Nanobody designs against a PadR domain protein

The target was the transcription regulator PadR N-terminal domain-containing protein from Actinomycetes.

Target sequence: MPRRKVGNPLALAVLSCLCQRPMHPYEMSLTMREQHHDSAVKLNFGSLYAVVEALAKAGFIVPIGESRQGGRPQRTVYGITDAGRAELHDWLRELLSQPAKEYPLLSAGLTFMTALPPAEVLAHLQLRIGHLEEAVEQARAQLRTFRGQPGTAAVAEVFLVEDEYQLAIQEAELTFVRRLADRIADGSLPGVAEWAAFHTR

Starting nanobody, numbered sequentially along the chain: DVQLQASGGGSVQAGGSLRLSCVASQNISSFKRMGWYRQVPGSQRERVALIAGDVASYAGSVEGRFTISRDNAKNSIYLQMNNLKPEDSAVYYCRAFSTESYWGQGTQVTVSS

This is the structural model for those sequences.
């Protein structure tokens, strides 16, 4: 079906901000940081202005005035259009229903790992495990902090779903890499002997 | 039961060097990996360096200045710390990983400006 007129994921964040209220691009960037959108999309100030311009050209947002903030020069305030709201909703429906092929760098490393001897692969996997264990504990601690906020400062669970997803992915990778490392180390991975022989002469 | 004995800490001026040692009670080749960690009072222990097989990794704050090494014959790992800075002052701990992990006793490093 038709490709999106503005396909940069930063556009999703812009449309979401402007659904809340009209903003100039600087306010958008502040809102994205406050709401932790940077965990899901890469924030780049130069890309933000280019994305805003592309969305305006596509008719998804429009300039509605100018404002001055913090003594800075006048800045264009944008508002979302009905087409922009429809695009946001359609994009979200697609993202939530249609799995997309992703290419994590570890997958490439695993695909080509036999270019190194098994003992060397094992050593690097052990370093990776060490880093993953720390990352998982940091993510767990962050969730405990969000959930432990007292009273009205407590973050509702619906706003932690993406954080839970990221933790689940990290935990799954850690589990997989630990098992792979054990199977290389104890020789139970089928083909490891042939792989080792390839690297000796 | 695994025992790790860390030593080599002390007081030095900024720019100086120290070498930490960690002797294990068992053959260190049986561990999956080993490492050095450090702790400043009121903070969590942070990773300084890891070693597995013949490869090492370092925290960004010490890369280029610190070197982890091992000597299987002496059942030991080492941390050579060069160009020391006041922010390197901490209690340093060695750690070994197998099915479980084991900590050594700390050795104090103090770097004065």
């Amino acid at each position: 079906m038709p490709r999106r007129k503005v396909g940069n994921p930063l556009a999703l964040a812009v449309l979401s901000c402007l659904c809340q209220r009209p903003m100039h691009p600087y306010e958008m960037s502040l809102t994205m940081r406050e709401q932790h959108h940077d965990s899901a999309v890469k924030l780049n100030f130069g890309s933000l202005y280019a994305v805003v311009e592309a969305l305006a050209k596509a008719g998804f947002i429009v300039p509605i005035g100018e404002s001055r903030q913090g003594g800075r020069p006048q800045r264009t305030v944008y508002g979302i259009t009905d087409a922009g709201r429809a695009e946001l909703h359609d994009w979200l429906r697609e993202l939530l229903s249609q799995p997309a092929k992703e290419y994590p760098l570890l997958s490439a490393g695993l695909t080509f790992m036999t270019a190194l001897p098994p003992a060397e692969v094992l050593a690097h996997l052990q370093l990776r495990i060490g880093h993953l264990e720390e990352a998982v504990e940091q993510a767990r601690a962050q969730l405990r902090t969000f959930r432990g906020q007292p009273g009205t400062a407590a973050v509702a669970e619906v706003f932690l779903v993406e954080d839970e997803y990221q933790l689940a992915i990290q935990e799954a990778e850690l589990t997989f890499v630990r098992r792979l490392a054990d199977r290389i180390a104890d020789g139970s991975l089928p083909g490891v002997a042939e792989w080792a022989a390839f690297h000796t002469r | 039961d695994v025992q790790l004995q860390a030593s080599g800490g002390g007081s030095v001026q900024a720019g100086g060097s120290l070498r930490l040692s960690c002797v294990a009670s068992q053959n260190i080749s049986s561990f999956k990996r080993m490492g050095w960690y450090r702790q400043v009072p009121g903070s969590q222990r942070e990773r300084v360096a890891l070693i597995a097989g013949d490869v090492a990794s370092y925290a960004g704050s010490v890369e280029g200045r610190f070197t982890i090494s091992r000597d299987n014959a002496k059942n030991s790992i080492y941390l050579q710390m060069n160009n020391l800075k006041p922010e390197d002052s901490a209690v340093y701990y060695c750690r070994a990983f197998s099915t479980e992990s084991y900590w050594g006793q700390g050795t104090q490093v103090t770097v004065s400006s």

All structures and binding outcomes described here were computed, not measured.

The first mutant had tyrosine in place of the binder's Leu50, a CDR2 residue that rested against target Gly130. The edit made predicted binding stronger, and this became the current lead. Tyr50 kept that contact and hydrogen-bonded to target Glu134, which may have outweighed binder Arg33 letting go of target Gln126 and binder Arg47 losing its hydrogen bond to target His131.

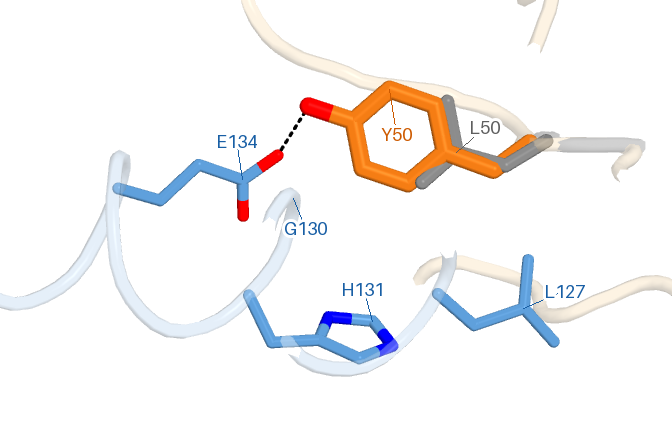
Tyrosine in place of Leu50 near target Leu127, Gly130, His131 and Glu134, with the old side chain gray, the new one orange and target residues blue. Each close-up shows one of several predicted models, with close polar atoms joined by dashes; only those that persist from model to model count as bonds in the text.

The next mutant had glutamate in place of Ser29 and arginine in place of Lys32 in CDR1, with methionine in place of Tyr50 and aspartate in place of Ser57 in CDR2. Ser29 had no lasting contact, Lys32 met target Gln126 and formed a salt bridge with Asp182, and Ser57 hydrogen-bonded to target His131. These edits left the modelled hold tighter, and all were carried forward. Glu29 stayed free and Arg32 kept the lysine's partners. Met50 traded Gly130 and Glu134 for target Leu127, which Asp57 also reached while keeping the His131 bond. Covering that leucine may have helped, though no single edit could be credited.

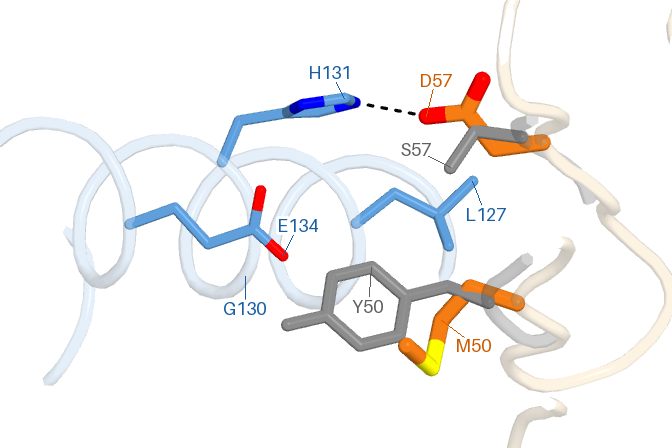
Methionine in place of Tyr50 and aspartate in place of Ser57, with target Leu127, Gly130, His131 and Glu134.

Leucine in place of Ile51, threonine in place of Val55 and tyrosine in place of Asp57 came together in CDR2. Ile51 only grazed target Leu127, Val55 sat against target Ala123, His124 and Leu127, and Asp57 held Leu127 and His131. In the model, this mutant seemed a far weaker binder, with no reliable placement on the target. A hydroxyl in the valine's largely nonpolar patch, or a bulky ring at 57, could have been responsible.

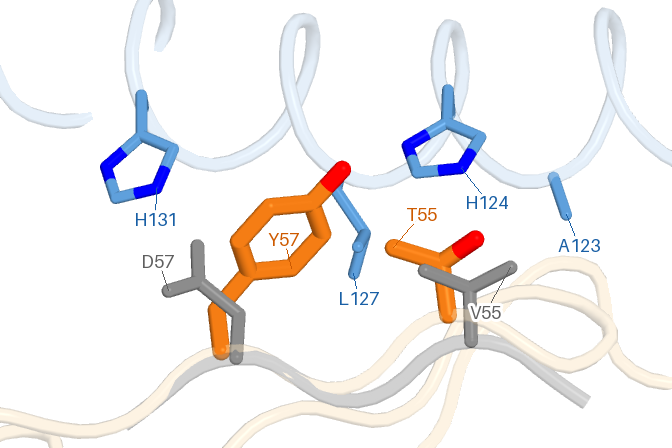
Threonine in place of Val55 and tyrosine in place of Asp57, laid onto the lead's pose beside target Ala123, His124, Leu127 and His131.

Another mutant had lysine in place of Arg32, tyrosine in place of Arg33 and serine in place of Asp57. The CDR1 arginines formed salt bridges with target Asp182 and Glu133 respectively, and Asp57 bonded to His131. Predicted binding was far worse than the current lead's, and the pose was uncertain. Lys32 and Ser57 had been tolerated earlier, so leaving Glu133 without a positive partner was one plausible cause.

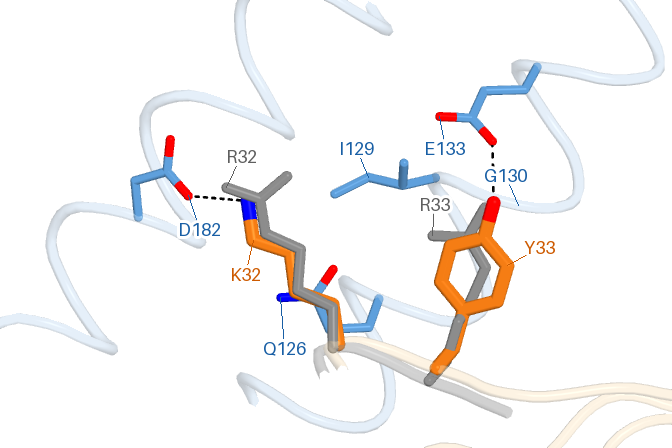
Tyrosine in place of Arg33 and lysine in place of Arg32, with target Gln126, Glu133 and Asp182.

Leucine in place of Val55 was tried alone, at the position facing target Ala123, His124 and Leu127. It made computed binding weaker. Leucine touched the same residues, so the contacts did not explain the loss, although the shorter valine may simply have fitted the helix surface better.

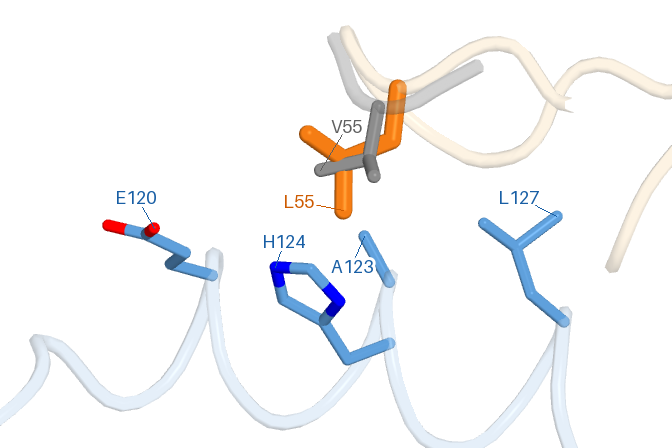
Leucine in place of Val55, with target Glu120, Ala123, His124 and Leu127.

Leucine in place of Val55 was then combined with isoleucine in place of Arg33, the partner of target Glu133, and threonine in place of Gly53, a CDR2 residue that brushed target Ala123. The expected hold was much looser than the current lead's, and no dependable pose emerged. Leu55 alone had cost less, suggesting further harm from the missing charge or a crowded position 53.

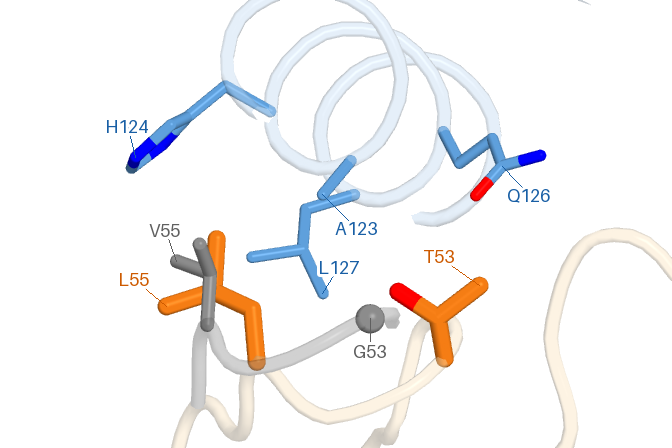
Leucine in place of Val55 and threonine in place of Gly53, with target Ala123, His124, Gln126 and Leu127.

Methionine in place of Ile51 changed a residue that only skimmed target Leu127. As modelled, this mutant seemed about the same as a binder, and the current lead was retained. Methionine's contact was just as faint, so this side chain probably contributed little to the interface.

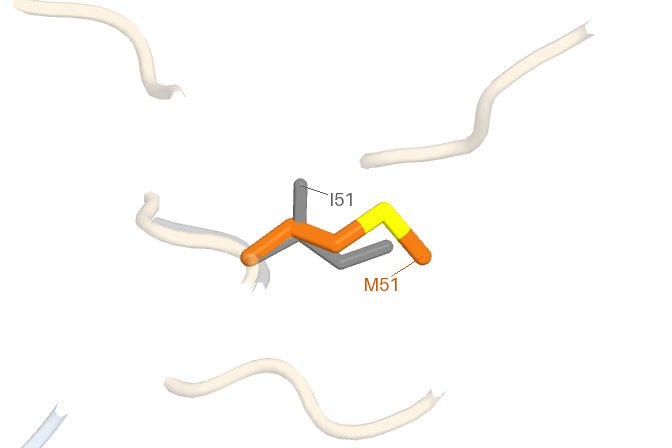
Methionine in place of Ile51, with no target residue near enough to be drawn.

The following mutant had lysine in place of Arg33 and, in CDR2, valine in place of Ala52, asparagine in place of Ala56 and serine in place of Asp57. On the target, Arg33 paired with Glu133, Ala52 nestled against Ala123 and Leu127, Ala56 grazed Leu127, and Asp57 held Leu127 and His131. Predicted binding fell far below the current lead's, without a trustworthy pose. Lysine preserved the charge, so crowding at 52 was a reasonable suspect, though not an isolated one.

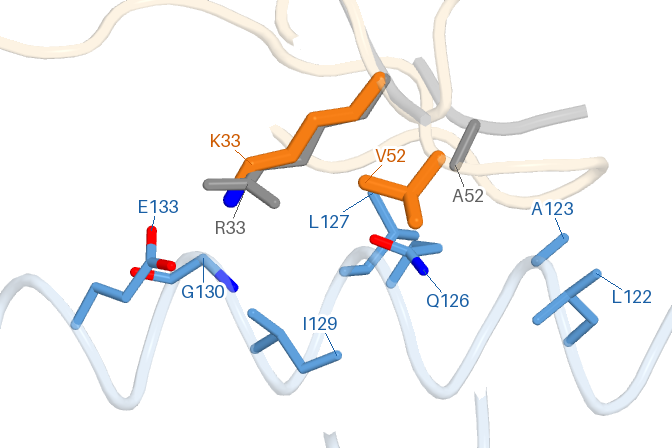
Lysine in place of Arg33 and valine in place of Ala52, laid onto the lead's pose near target Ala123, Gln126, Leu127 and Glu133.

Proline in place of Gly53 altered the residue lying lightly against target Ala123. It made predicted binding much weaker. The faint contact persisted and offered no explanation, but proline restricts the backbone and may have strained the loop carrying binder Ala52 and Val55.

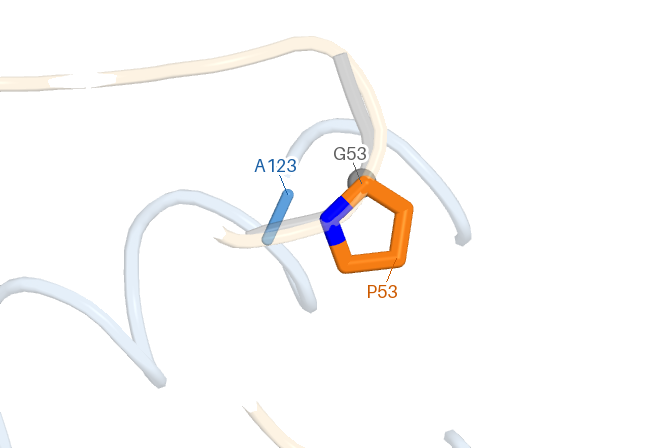
Proline in place of Gly53, beside target Ala123.

One CDR2 mutant had isoleucine in place of Ala52, methionine in place of Gly53, threonine in place of Ala56 and tryptophan in place of Asp57. These positions lined target Ala123, Leu127 and His131, with 53 and 56 only just in reach. The edits left the computed hold far looser and the binder's position unresolved. Every replacement was larger, so the loop probably could no longer lie close to the helix.

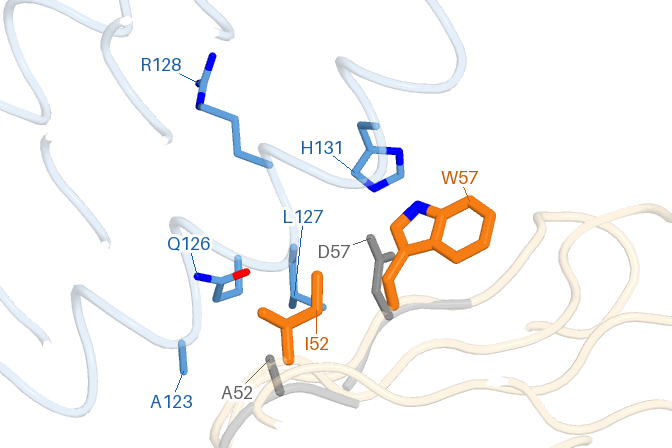
Isoleucine in place of Ala52 and tryptophan in place of Asp57, laid onto the lead's pose near target Ala123, Leu127 and His131.

Next came leucine in place of Arg32, tyrosine in place of Val55 and glutamine in place of Asp57. Arg32 met target Gln126 and Asp182, while Val55 and Asp57 both touched Leu127. The modelled complex suggested a much weaker binder. Leu32 kept Gln126 but lost the salt bridge. Tyr55 stayed on Ala123 and His124 and hydrogen-bonded to target Glu120, but left Leu127, while Gln57 preserved the aspartate's contacts. The new bond apparently could not make up for the losses.

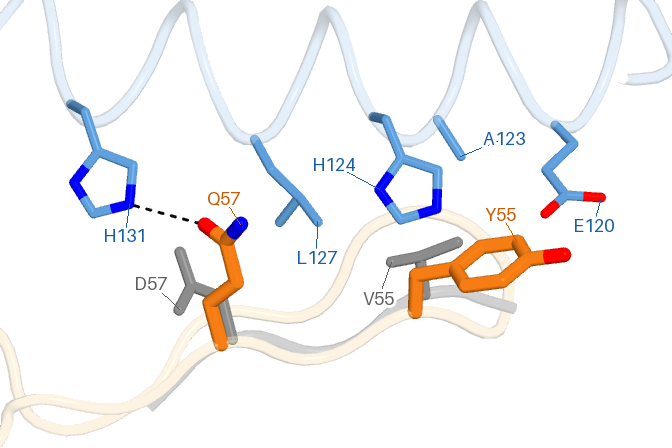
Tyrosine in place of Val55 and glutamine in place of Asp57, with target Glu120, Ala123, His124, Leu127 and His131.

A further mutant had tyrosine in place of Arg32, threonine in place of Arg33, leucine in place of Met50 and threonine in place of Glu100. The arginines paired with target Asp182 and Glu133, Met50 lay on Leu127, and Glu100 in CDR3 had no consistent partner. Expected binding was far worse than the current lead's, with no credible pose. Removing both positive charges opposite acidic residues may have contributed.

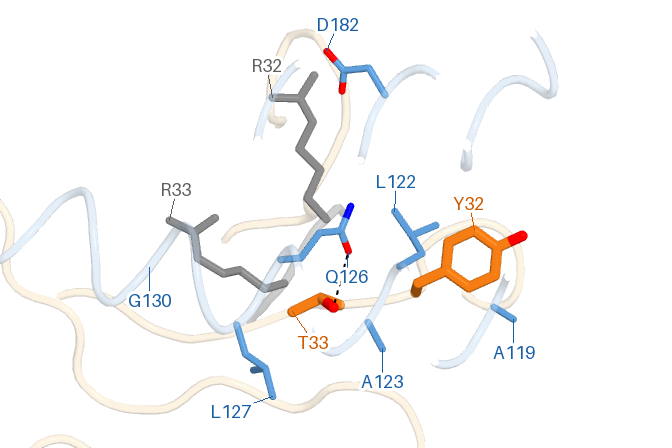
Threonine in place of Arg33 and tyrosine in place of Arg32, with target Gln126, Leu127, Gly130 and Asp182.

Leucine in place of Met50, which rested on target Leu127, restored the starting residue on its own. It made predicted binding much weaker. Leucine still touched Leu127, so the contacts left the drop unexplained. Methionine and tyrosine, which had each fared better in their own settings, both reach farther, and that may have mattered.

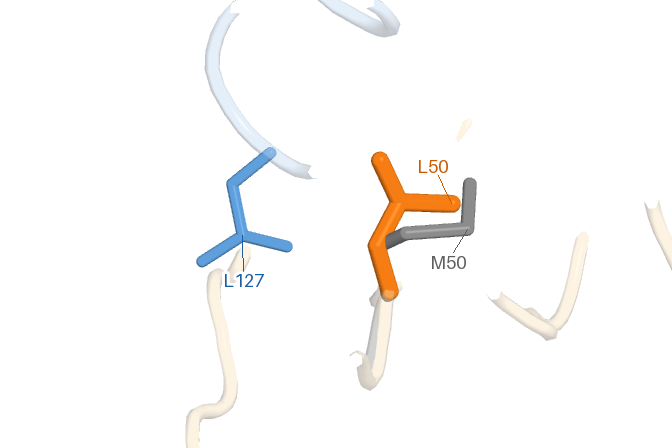
Leucine in place of Met50, beside target Leu127.

Isoleucine in place of Ala56 enlarged a residue at the edge of target Leu127. It left the modelled hold much looser than the current lead's. Ile56 made no lasting target contact. So small a change in contacts hardly accounted for the result, and the branched side chain may instead have disturbed CDR2.

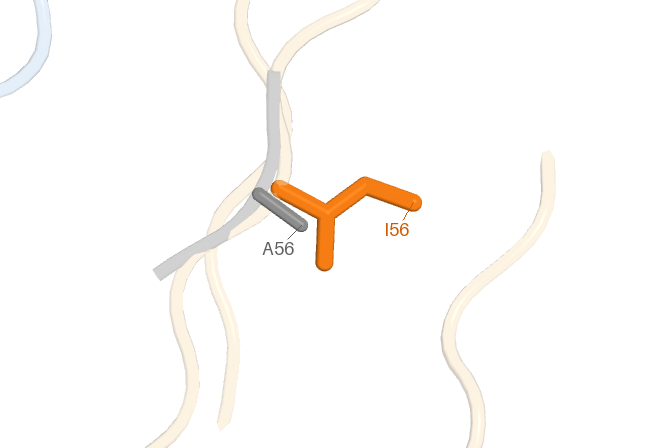
Isoleucine in place of Ala56, with no target residue within drawing range.

Glycine in place of Ala52 removed the methyl group sitting against target Ala123 and Leu127. This mutant appeared a far weaker binder in the model and could not be placed with confidence. The methyl probably filled a small space against the helix, and glycine may also have made the loop too flexible.

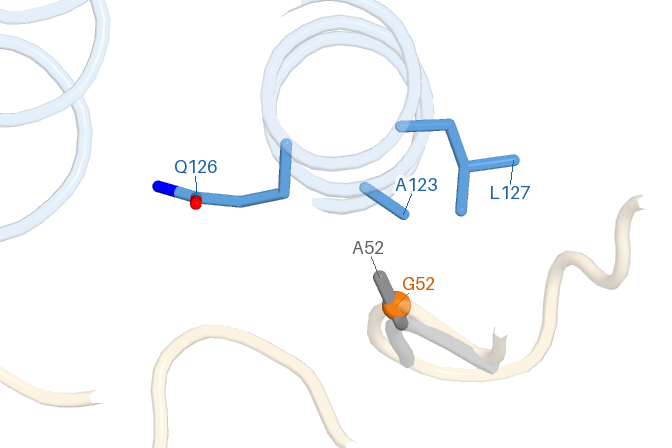
Glycine in place of Ala52, with target Ala123, Gln126 and Leu127.

Serine in place of Asp57 singled out the residue that leaned on target Leu127 and hydrogen-bonded to His131. Computed binding was worse than the current lead's. Serine only brushed those residues, suggesting that aspartate's longer reach and carboxylate suited the histidine better.

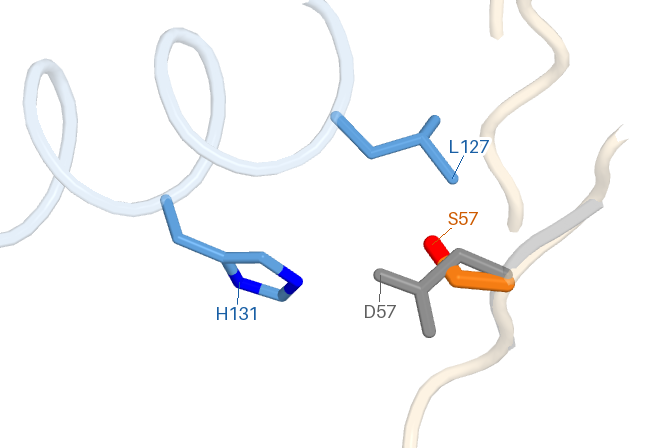
Serine in place of Asp57, with target Leu127 and His131.

Tyrosine in place of Arg33 was paired with alanine in place of Gly53 and arginine in place of Phe97. Arg33 formed the salt bridge to target Glu133, Gly53 grazed Ala123, and Phe97 in CDR3 had no stable contact. The edits made predicted binding stronger, and this mutant became the current lead. Tyr33 lay over target Gly130 and hydrogen-bonded to Glu133, while Arg97 took over the salt bridge despite the like charge of target Arg178 nearby. Ala53 still only grazed Ala123. Binder Arg32 gained a hydrogen bond to Gln126 and contact with target Ile129 and Arg178, while Asp57 slipped off Leu127. The replacement charge may explain why Tyr33 fared better here than before, but these edits were not separated.

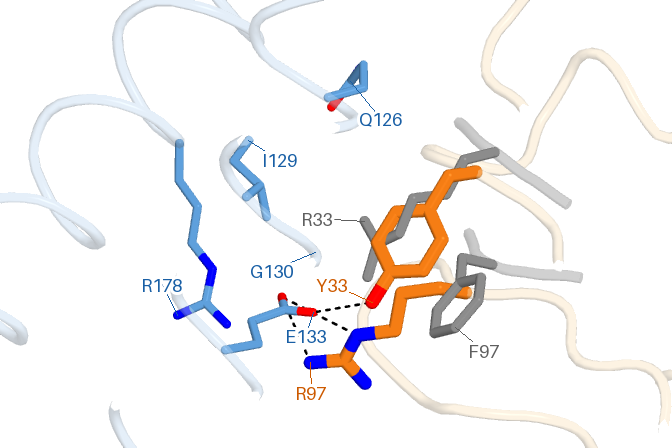
Tyrosine in place of Arg33 and arginine in place of Phe97, with target Gln126, Ile129, Gly130, Glu133 and Arg178.

That lead then received tyrosine in place of Arg32, valine in place of Tyr33 and threonine in place of Ala52. On the target, Arg32 engaged Gln126, Ile129, Arg178 and Asp182, Tyr33 met Gly130 and Glu133, and Ala52 sat against Ala123, Gln126 and Leu127. The expected hold was far looser, with no reliable pose. Lost polar pairings and crowding at 52 were both plausible causes.

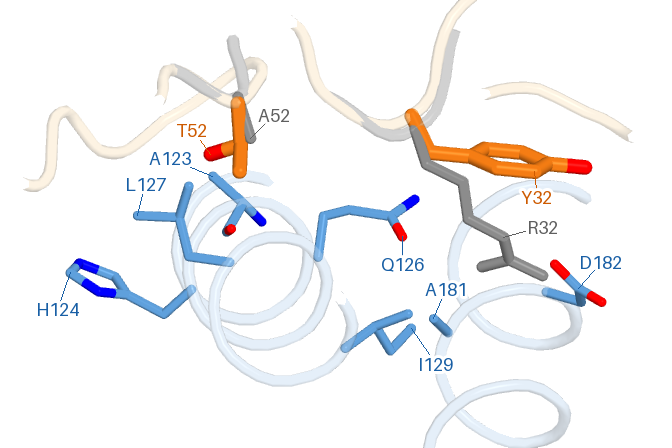
Tyrosine in place of Arg32 and threonine in place of Ala52, laid onto the lead's pose near target Ala123, Gln126, Leu127 and Asp182.

The best design overall therefore carried Glu29, Arg32, Tyr33, Met50, Ala53, Asp57 and Arg97. It was predicted to bind far better than the start, with moderate confidence in its interface.

Final sequence: DVQLQASGGGSVQAGGSLRLSCVASQNIESFRYMGWYRQVPGSQRERVAMIAADVADYAGSVEGRFTISRDNAKNSIYLQMNNLKPEDSAVYYCRARSTESYWGQGTQVTVSS

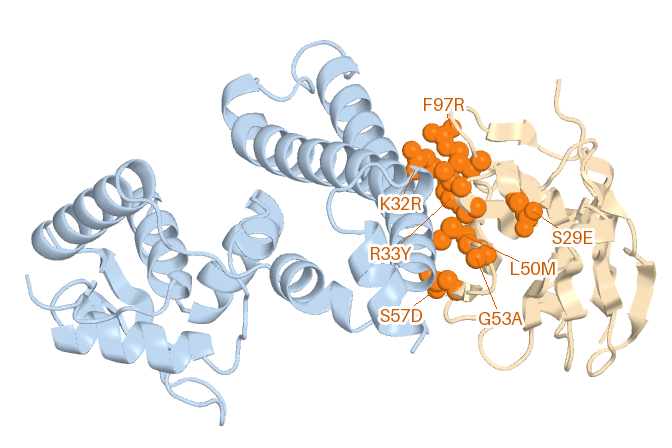
The whole final complex, with the target pale blue, the binder pale orange and side chains that differ from the start as orange spheres.

For this helical site, the predictions favored compact nonpolar side chains against target Ala123, His124 and Leu127, namely binder Ala52 and Val55. They favored longer ones over target Gly130, where Tyr33 and Met50 ended up, and aspartate at binder position 57 for target His131. The target's acidic residues were best met by positive charges: binder Arg32 for Asp182, Arg97 alongside Tyr33 for Glu133, and framework Arg47, which was never varied, for Glu134.

The predictions argued against glycine at binder position 52, proline at 53, isoleucine at 56, serine at 57 and leucine at 50 or 55. Less directly, since the evidence came from combined edits, they disfavored enlarging Ala52 or leaving target Glu133 or Asp182 without a positive partner.